Designing an antibody against a Minwuia HPt domain-containing protein

The target, an HPt domain-containing protein from Minwuia: MTEHFDAAAFGALRQTLGDQMVEMLLGKYLVQMEEKIGLLRQGVEARDMAQVRQQAHDLTSSSGSVGLGAMRDKASECEFAVKEGREDAALERARELIALAPETAAAIREAFPGLP

The starting antibody Fv: VH: EVQLQESGPSLVKPSQTLSLTCSVTGDSATASEYSWIRKFPGNKLEYMGYITPAGFTNYHPSLKSRISITRDTSKNQHYLQLSSVTTEDTATYYCANNGTGYWGEGTLVTVSA VL: DIVLTQSPATLSVTPGDSVSLSCRASQSIDFFLHWYQQKSHESPRLLIKYTKRRMSGIPSRFSGSGSGTDFTLSINSVETEDFGMYFCQQLEDFHMTFGGGTKLEIK

A model of the two together, with the target as the first chain:
């Protein structure tokens, strides 16, 4: 659970913004993550590497901005593999990212049980 | 039980600075974010901004040049200052605890020459 | 800015009636809507967060529903302590705008 969050980055975010604002930002993240994971899954099924790269890039940025280090790191690995032309490796990282998303959502809701 | 009480002058002249105090009593209130909200004549509410336990502030963009929210944790008090007021700033001003969702009873401030 | 329109402005009911209060957003706010209650001579209080999550101590006769642009606060079997003002607030953006309120009053 705590492994999903970058402790230093997330702690700083909570101090700077307060728990109410962080809860709201994580709620927005959950909505966006669901959309992007859906598009990523479509890209994996079609071997659409531009789509895989785009969603991995977007997830790297969005996850980092809210201190979700595990999602950020996995998404970055996926994007990097695409950029290096390693398609099978990129698709494997993308499947790992897709699998990580529900675990991340559960960790967020455990930390902020007021979210739907 | 946490209680919130706003205080300050009820009449302020245009161009002056409106200054209000939110006094917090009760055991659970000291580590939460505190907001200022105002209710205009006609029941329109405006979220003004908040201050975190660490002292960081966030302000509504329309007020950013005129607003200051501060605190004194040793007194359990939070303060609102709104500079260069006009009659458009006439409202009931509330402080609120973001953790519990409770607001103070509010204090009416009239801006009039 | 996101505009929240609450209707009706006033709702007159007899205790025991069930009622619905409407909040409509000018654009989609997904589920990022809170409901507040302000009883006469009392402080406003957060009632429901994120459309349907009741705050601790809020009776189960209060429930929230909706998504996107249309939201409802329902009160099953209104009690005399429920009369007062009800406001919705959006949290989709950092402007955090409020609706104009609905007054729930005794018939």
């Amino acid at each position: 659970m705590t492994e999903h969050f970058d402790a230093a980055a997330f702690g700083a975010l909570r101090q700077t913004l307060g728990d109410q604002m962080v809860e709201m930002l994580l709620g927005k993240y959950l909505v966006q993550m669901e959309e992007k994971i859906g598009l990523l899954r479509q890209g994996v099924e079609a071997r659409d590497m531009a789509q895989v790269r785009q969603q991995a890039h977007d997830l790297t940025s969005s996850s980092g901005s809210v201190g979700l280090g595990a999602m950020r790191d996995k998404a970055s690995e996926c994007e990097f593999a695409v950029k290096e032309g390693r398609e099978d490796a990129a698709l494997e990282r993308a499947r790992e990212l897709i699998a990580l998303a529900p675990e991340t959502a559960a960790a967020i809701r455990e930390a902020f049980p007021g979210l739907p | 039980e946490v209680q919130l009480q706003e205080s300050g002058p009820s009449l302020v002249k245009p161009s002056q600075t409106l200054s209000l105090t939110c006094s917090v009593t009760g055991d659970s209130a000291t580590a939460s974010e505190y907001s200022w909200i105002r209710k205009f004549p006609g029941n329109k509410l405006e979220y003004m901004g908040y201050i975190t336990p660490a002292g960081f502030t966030n302000y509504h963009p329309s007020l950013k040049s005129r607003i200051s929210i501060t605190r004194d944790t040793s007194k359990n008090q939070h303060y609102l200052q709104l500079s260069s007021v006009t009659t458009e700033d006439t409202a009931t001003y509330y402080c609120a605890n973001n953790g519990t969702g409770y607001w103070g009873e509010g204090t009416l401030v009239t801006v009039s020459a | 800015d996101i505009v929240l329109t609450q209707s009706p402005a006033t709702l007159s009911v007899t205790p025991g009636d069930s009622v619905s209060l409407s909040c409509r957003a000018s654009q989609s706010i997904d589920f990022f809507l809170h409901w507040y209650q302000q009883k006469s001579h009392e402080s406003p209080r957060l009632l429901i967060k994120y459309t349907k999550r009741r705050m601790s101590g809020i009776p189960s006769r209060f429930s929230g529903s909706g998504s996107g642009t249309d939201f409802t606060l329902s009160i099953n079997s209104v009690e005399t302590e429920d009369f007062g003002m009800y406001f919705c607030q959006q949290l989709e953006d950092f402007h955090m705008t409020f609706g104009g309120g609905t007054k729930l009053e005794i018939k």

The site centres on a mostly helical stretch of the target, Arg14 to Glu35, and its terminal loop, Gly114 to Pro116. The heavy chain (HC) starts out against target Gln15 to Met21, while the light chain (LC) covers Met21 to Val31 and the terminal loop. Antibody residues are marked HC or LC and numbered sequentially along each chain. All structures and binding outcomes here come from computation rather than experiment. Each trial is compared with the baseline, the best design so far.

1. What does valine in place of LC Tyr50, in CDR-L2, do? Predicted affinity falls sharply, and the starting design remains the baseline. The tyrosine hydrogen-bonds to target Glu23 and the Met24 backbone and rests against Leu115 and Pro116. Valine is probably too short to bridge helix and loop, though the variant yields no reliable structure to inspect.

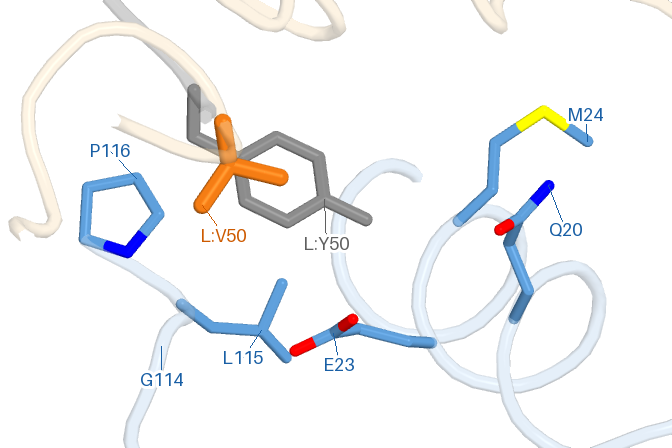
Valine (orange, new) in place of LC Tyr50 (gray, old), with target residues in blue, including Glu23, Met24 and Pro116. In every panel, a dashed line is a polar contact in that particular model; the discussion ignores those that don't recur across predictions.

2. How does phenylalanine in place of HC Glu33, in CDR-H1, fare? It ranks higher and joins the baseline. Glutamate touches target Gly18 and Gln20 and hydrogen-bonds to the Asp19 backbone, whereas the ring lies against Gln20, Met21 and Met24. Covering two nonpolar methionines plausibly explains the gain. Nearby, HC Ala31 and Pro53 gain contacts, while HC Tyr50 and Thr52 lose hydrogen bonds.

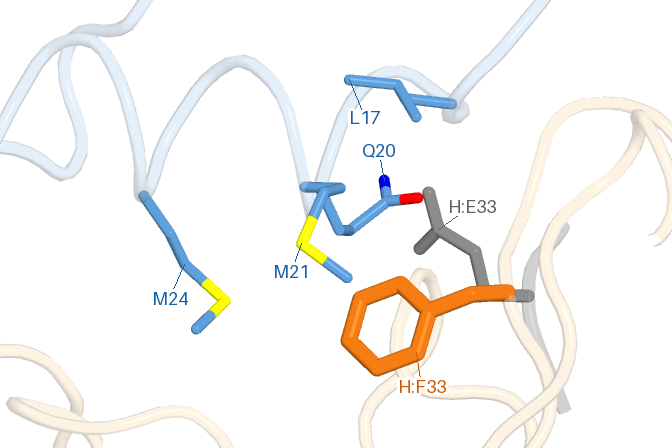
Phenylalanine in place of HC Glu33 near target Gln20, Met21 and Met24, with the old binder overlaid on the new pose.

3. What follows from leucine in place of HC Gly99, in CDR-H3, with phenylalanine in place of LC Tyr50? Computed binding goes down, so neither is kept. Leucine makes fuller contact with target Gln20. Phenylalanine preserves the packing against target Glu23, Leu115 and Pro116 but has no hydroxyl to bond with Glu23. That loss may matter, although leucine could also be responsible.

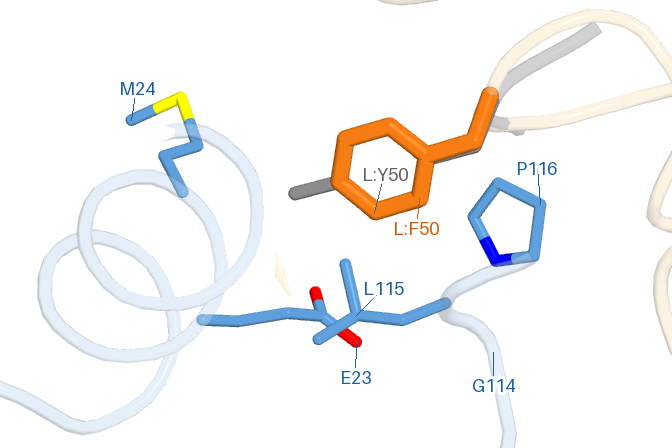
Phenylalanine in place of LC Tyr50, beside target Glu23, Leu115 and Pro116.

4. What if phenylalanine in place of LC Tyr50 comes with asparagine in place of HC Pro53, in CDR-H2? The pair ranks lower, and the baseline stands. The bond to target Glu23 disappears, and asparagine only grazes the target where proline sits against Leu17 and Gly18. HC Ala31, Thr52 and Phe56 also lose contacts. Two setbacks sharing phenylalanine suggest a role for the hydroxyl without isolating it.

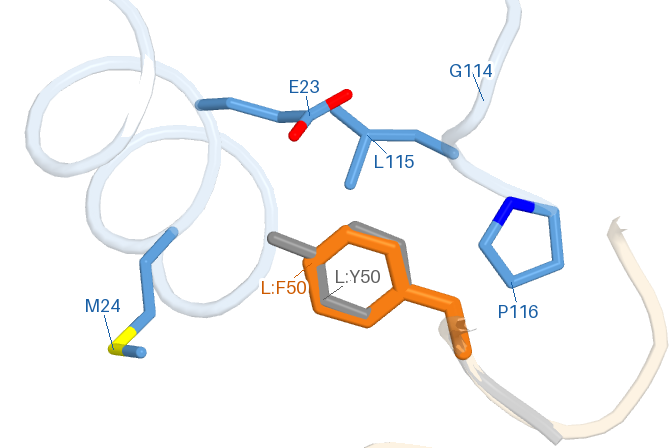
Target Glu23, Met24 and Pro116 around phenylalanine in place of LC Tyr50.

5. What comes of glutamine in place of HC Ala54, tyrosine in place of LC Phe31 and aspartate in place of LC Glu92? Predicted affinity falls steeply, and the set is dropped. In CDR-H2, glutamine loses alanine's backbone hydrogen bond with target Thr16. In CDR-L1, tyrosine adds a bond to the target Gly27 backbone, and in CDR-L3, aspartate keeps the bonds to target Lys28. Contacts elsewhere with target Asp19, Val31 and Gly114 vanish. Poorer backbone fit may outweigh the new bond.

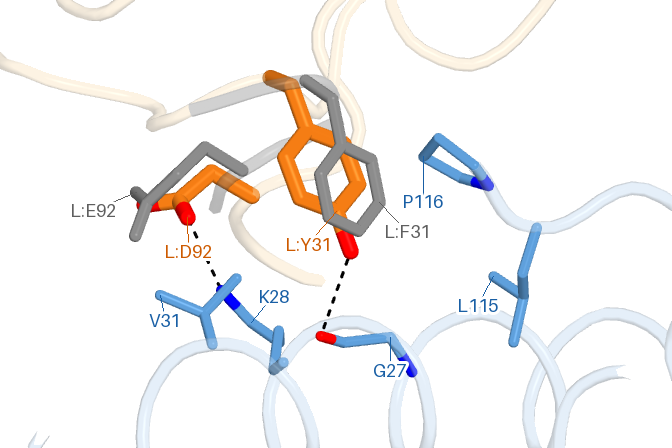
Tyrosine in place of LC Phe31 and aspartate in place of LC Glu92, with target Gly27, Lys28 and Val31.

6. How does aspartate in place of LC Glu92 do alone? Computed binding is essentially unchanged, and the baseline stays. Both acids form a salt bridge with target Lys28 and hydrogen-bond to it through their backbone. The flexible lysine apparently accommodates either length, which points to the other substitutions in trial 5.

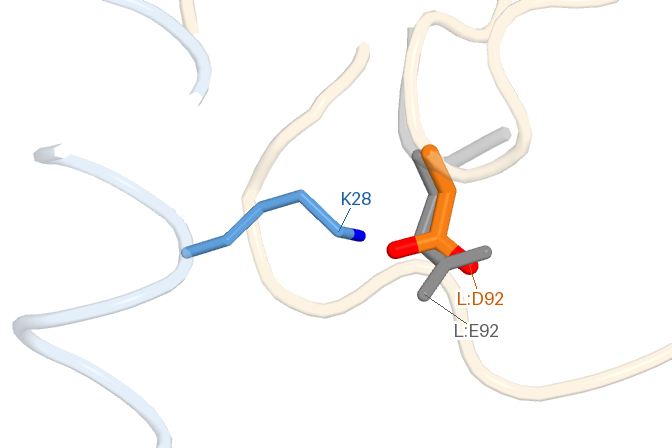
Aspartate in place of LC Glu92, next to target Lys28.

7. What is the effect of glutamine in place of HC Asn98, in CDR-H3? The design ranks about level with the baseline and is not adopted. Asparagine only brushes target Gln20, and the longer amide finds no lasting contact, so little seems to be at stake here. The backbone bond between HC Ala31 and target Asp19 is lost without evident cost.

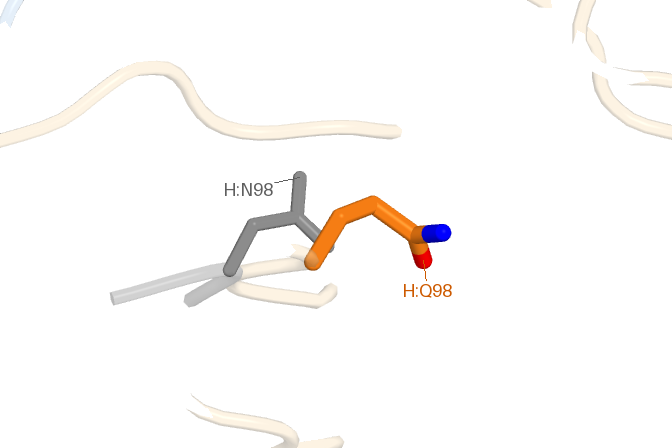
Glutamine in place of HC Asn98, with no target residue near enough to show.

8. Where do tyrosine in place of LC Asp30, threonine in place of LC Arg53 and aspartate in place of LC Glu92 lead? Predicted affinity rises, and all three enter the baseline. In CDR-L1, tyrosine takes over the contact with target Val31, a nonpolar side chain that should suit a ring better than a charge. In CDR-L2, threonine still touches target Gly114 and adds a hydrogen bond to its backbone, while LC Lys52 now reaches target Pro116. The salt bridge to target Lys28 persists. Since LC Asp92 is neutral alone, the gain probably comes from one or both of the others.

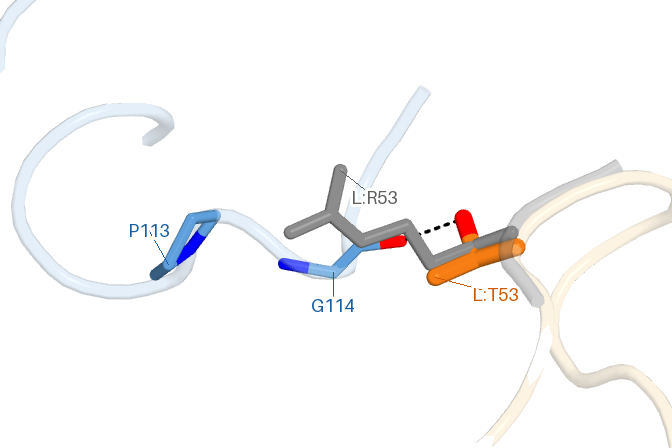
Threonine in place of LC Arg53, alongside target Pro113 and Gly114.

9. What about asparagine in place of HC Pro53, serine in place of HC Thr100 and glycine in place of LC Tyr30? This variant ranks far lower and is set aside. Proline's packing against target Thr16, Leu17 and Gly18 dwindles to a light touch, and glycine gives up target Val31. Neither residue at HC position 100, in CDR-H3, holds a contact, so the two packing losses are the likelier causes.

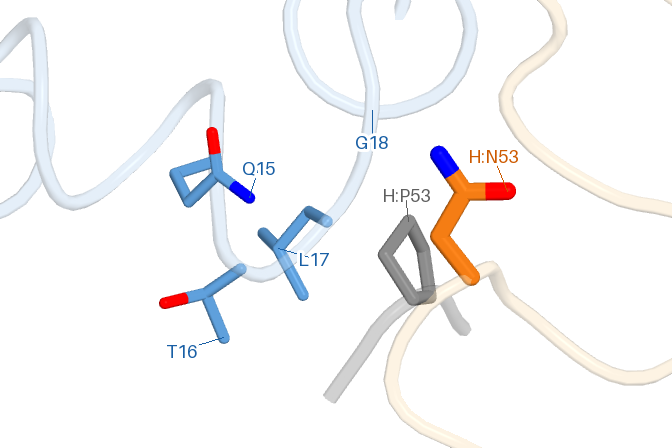
Asparagine in place of HC Pro53, facing target Gln15 through Gly18.

10. How does the design respond to aspartate in place of HC Phe33, isoleucine in place of HC Thr52 and methionine in place of HC Phe56? Computed binding goes down a long way, leaving the baseline intact. Aspartate trades the ring's packing on target Met21 and Met24 for a bond to the Gln20 backbone. In CDR-H2, isoleucine touches target Leu17 and Gly18, but methionine scarcely reaches Thr16. The antibody shifts and HC Pro53 loses its contacts. Lost nonpolar packing is a plausible cause, though no substitution is isolated.

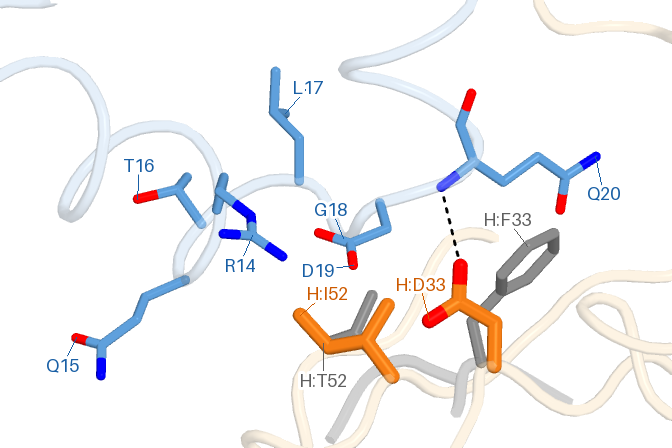
Aspartate in place of HC Phe33 and isoleucine in place of HC Thr52 near target Arg14 through Gln20, with the old binder overlaid on the new pose.

11. What happens with tyrosine in place of HC Thr52 and lysine in place of HC Gly101? Computed binding goes up, and both are carried forward. Threonine touches only target Leu17, while the larger ring spans Leu17 and Met21. LC Tyr50 regains a bond to the target Met24 backbone, although HC Phe56 and LC Met96 each lose a contact. The lysine, in CDR-H3, has no stable target contact, so tyrosine is the more obvious explanation, but an indirect contribution from lysine remains possible.

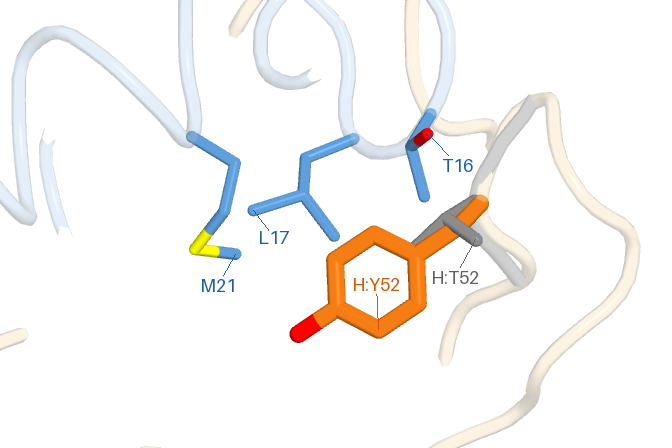
Tyrosine in place of HC Thr52, with target Thr16, Leu17 and Met21.

12. How do threonine in place of LC Tyr30 and leucine in place of LC Phe31 compare with the baseline? They rank lower and are not retained. Both rings lean on target Val31, and neither smaller replacement does. Leucine keeps target Pro116 but loses Gly27, while LC Phe32 and Phe94 lose target Met24 and Leu25, respectively. CDR-L1 seems to need bulk to cover this face of the helix.

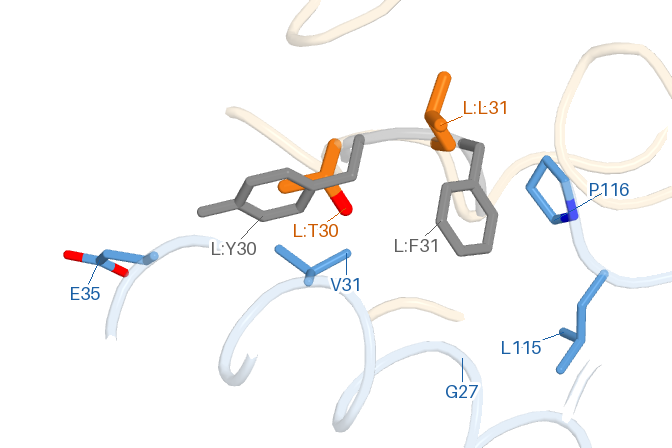
Threonine in place of LC Tyr30 and leucine in place of LC Phe31, near target Gly27, Val31 and Pro116.

13. What results from serine in place of HC Tyr52 and glutamate in place of HC Ala54? There is a large fall in predicted affinity, so the baseline holds. Serine does not reach target Leu17 or Met21, and glutamate touches Thr16 without alanine's backbone bond. Other contacts loosen too, despite a new hydrogen bond from LC Tyr30 to target Glu35. Either the missing ring or the longer side chain at HC position 54 could unsettle CDR-H2.

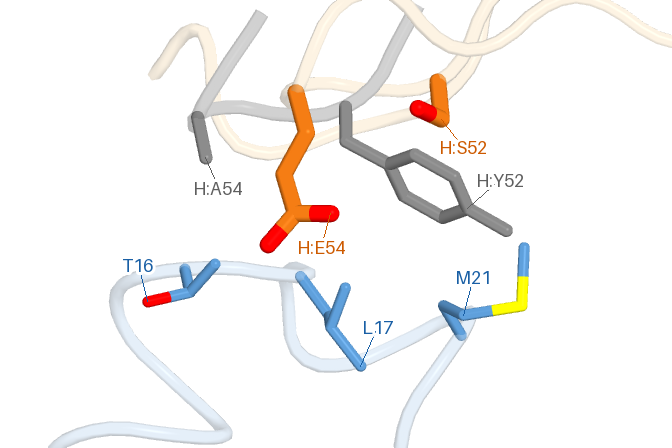
Serine in place of HC Tyr52 and glutamate in place of HC Ala54, beside target Thr16, Leu17 and Met21.

14. What do arginine in place of HC Tyr52, valine in place of HC Pro53 and proline in place of LC Asp92 produce? The design ranks much lower and is discarded. With no dependable pose, only the old contacts offer clues. Arginine would bring charge to target Leu17 and Met21, valine would alter a closely packed loop, and proline cannot form the salt bridge with target Lys28.

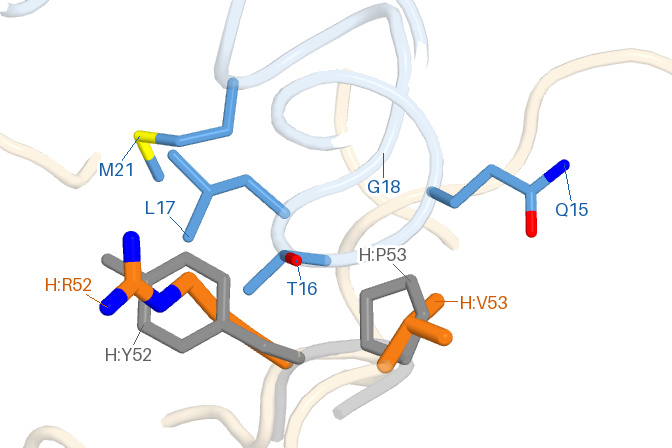
Arginine in place of HC Tyr52 and valine in place of HC Pro53, overlaid on the baseline pose near target Thr16, Leu17 and Met21.

15. How do lysine in place of HC Phe33 and tryptophan in place of LC Leu91, in CDR-L3, perform? Computed binding goes down heavily, and neither stays. In the baseline, phenylalanine meets target Gln20 and Met21, and leucine meets Met24. A charge may be unwelcome among these methionines and tryptophan may crowd them, but the variant's placement is too uncertain to tell.

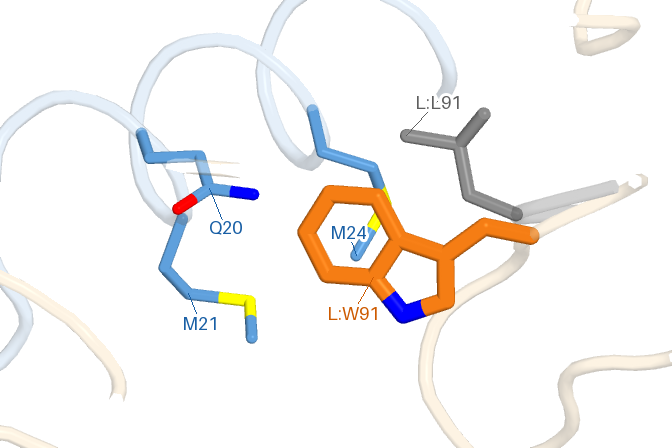
Tryptophan in place of LC Leu91, with target Gln20, Met21 and Met24.

16. What is the outcome of tyrosine in place of HC Phe33, arginine in place of HC Tyr52 and leucine in place of LC Tyr50? Predicted affinity falls far below the baseline, which is kept. No trustworthy pose emerges. The variant removes one ring from target Leu17 and Met21 and another from Glu23, Leu115 and Pro116, echoing trials 14 and 1. Those losses could suffice, so the added hydroxyl at HC position 33 cannot be judged.

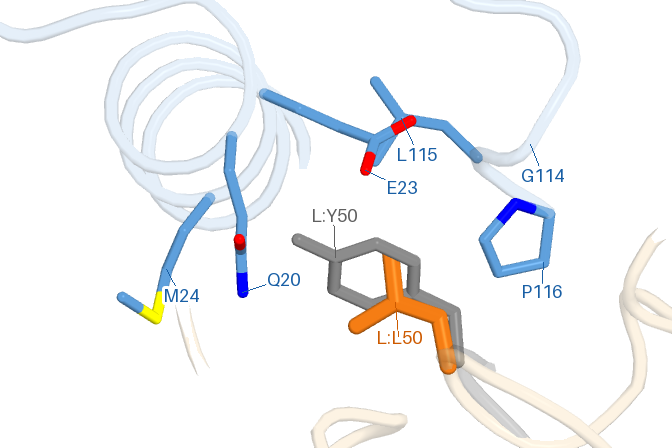
Leucine in place of LC Tyr50, near target Glu23, Met24 and Pro116.

The best design is the baseline set in trial 11, which ranks far higher than the start and has a confidently predicted interface. It carries HC Phe33, Tyr52 and Lys101 with LC Tyr30, Thr53 and Asp92.

Its sequence: VH: EVQLQESGPSLVKPSQTLSLTCSVTGDSATASFYSWIRKFPGNKLEYMGYIYPAGFTNYHPSLKSRISITRDTSKNQHYLQLSSVTTEDTATYYCANNGTKYWGEGTLVTVSA VL: DIVLTQSPATLSVTPGDSVSLSCRASQSIYFFLHWYQQKSHESPRLLIKYTKTRMSGIPSRFSGSGSGTDFTLSINSVETEDFGMYFCQQLDDFHMTFGGGTKLEIK

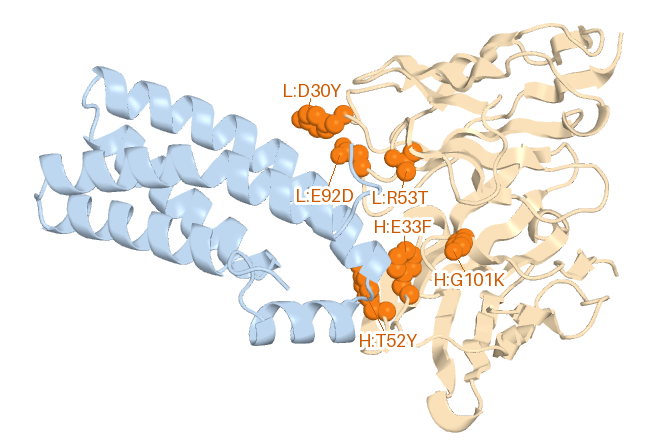
The final complex, with the target pale blue, the antibody pale orange and side chains that differ from the start as orange spheres.

Against this target, the predictions favor aromatic and nonpolar cover for Leu17, Met21 and Met24, supplied by HC Phe33, Tyr50 and Tyr52 and LC Phe32, Leu91 and Phe94. They also favor compact HC Pro53 and Ala54 against target Thr16 to Gly18, and rings at LC positions 30 and 31 over target Val31, although that evidence comes from combined substitutions.

The clearest single-substitution evidence supports HC Phe33 and LC Tyr50, the latter linking the target's helix to its terminal loop. Polar partners surround this packing: LC Lys49 pairs with target Glu23, LC Thr53 bonds to the target Gly114 backbone, and either acid at LC position 92 serves target Lys28.

The predictions argue against designs that shrink the contacting rings, put charge at HC position 33 or 52, replace HC Pro53 or lengthen HC Ala54. An extra hydrogen bond does not rescue the variants that give up both packing and backbone fit.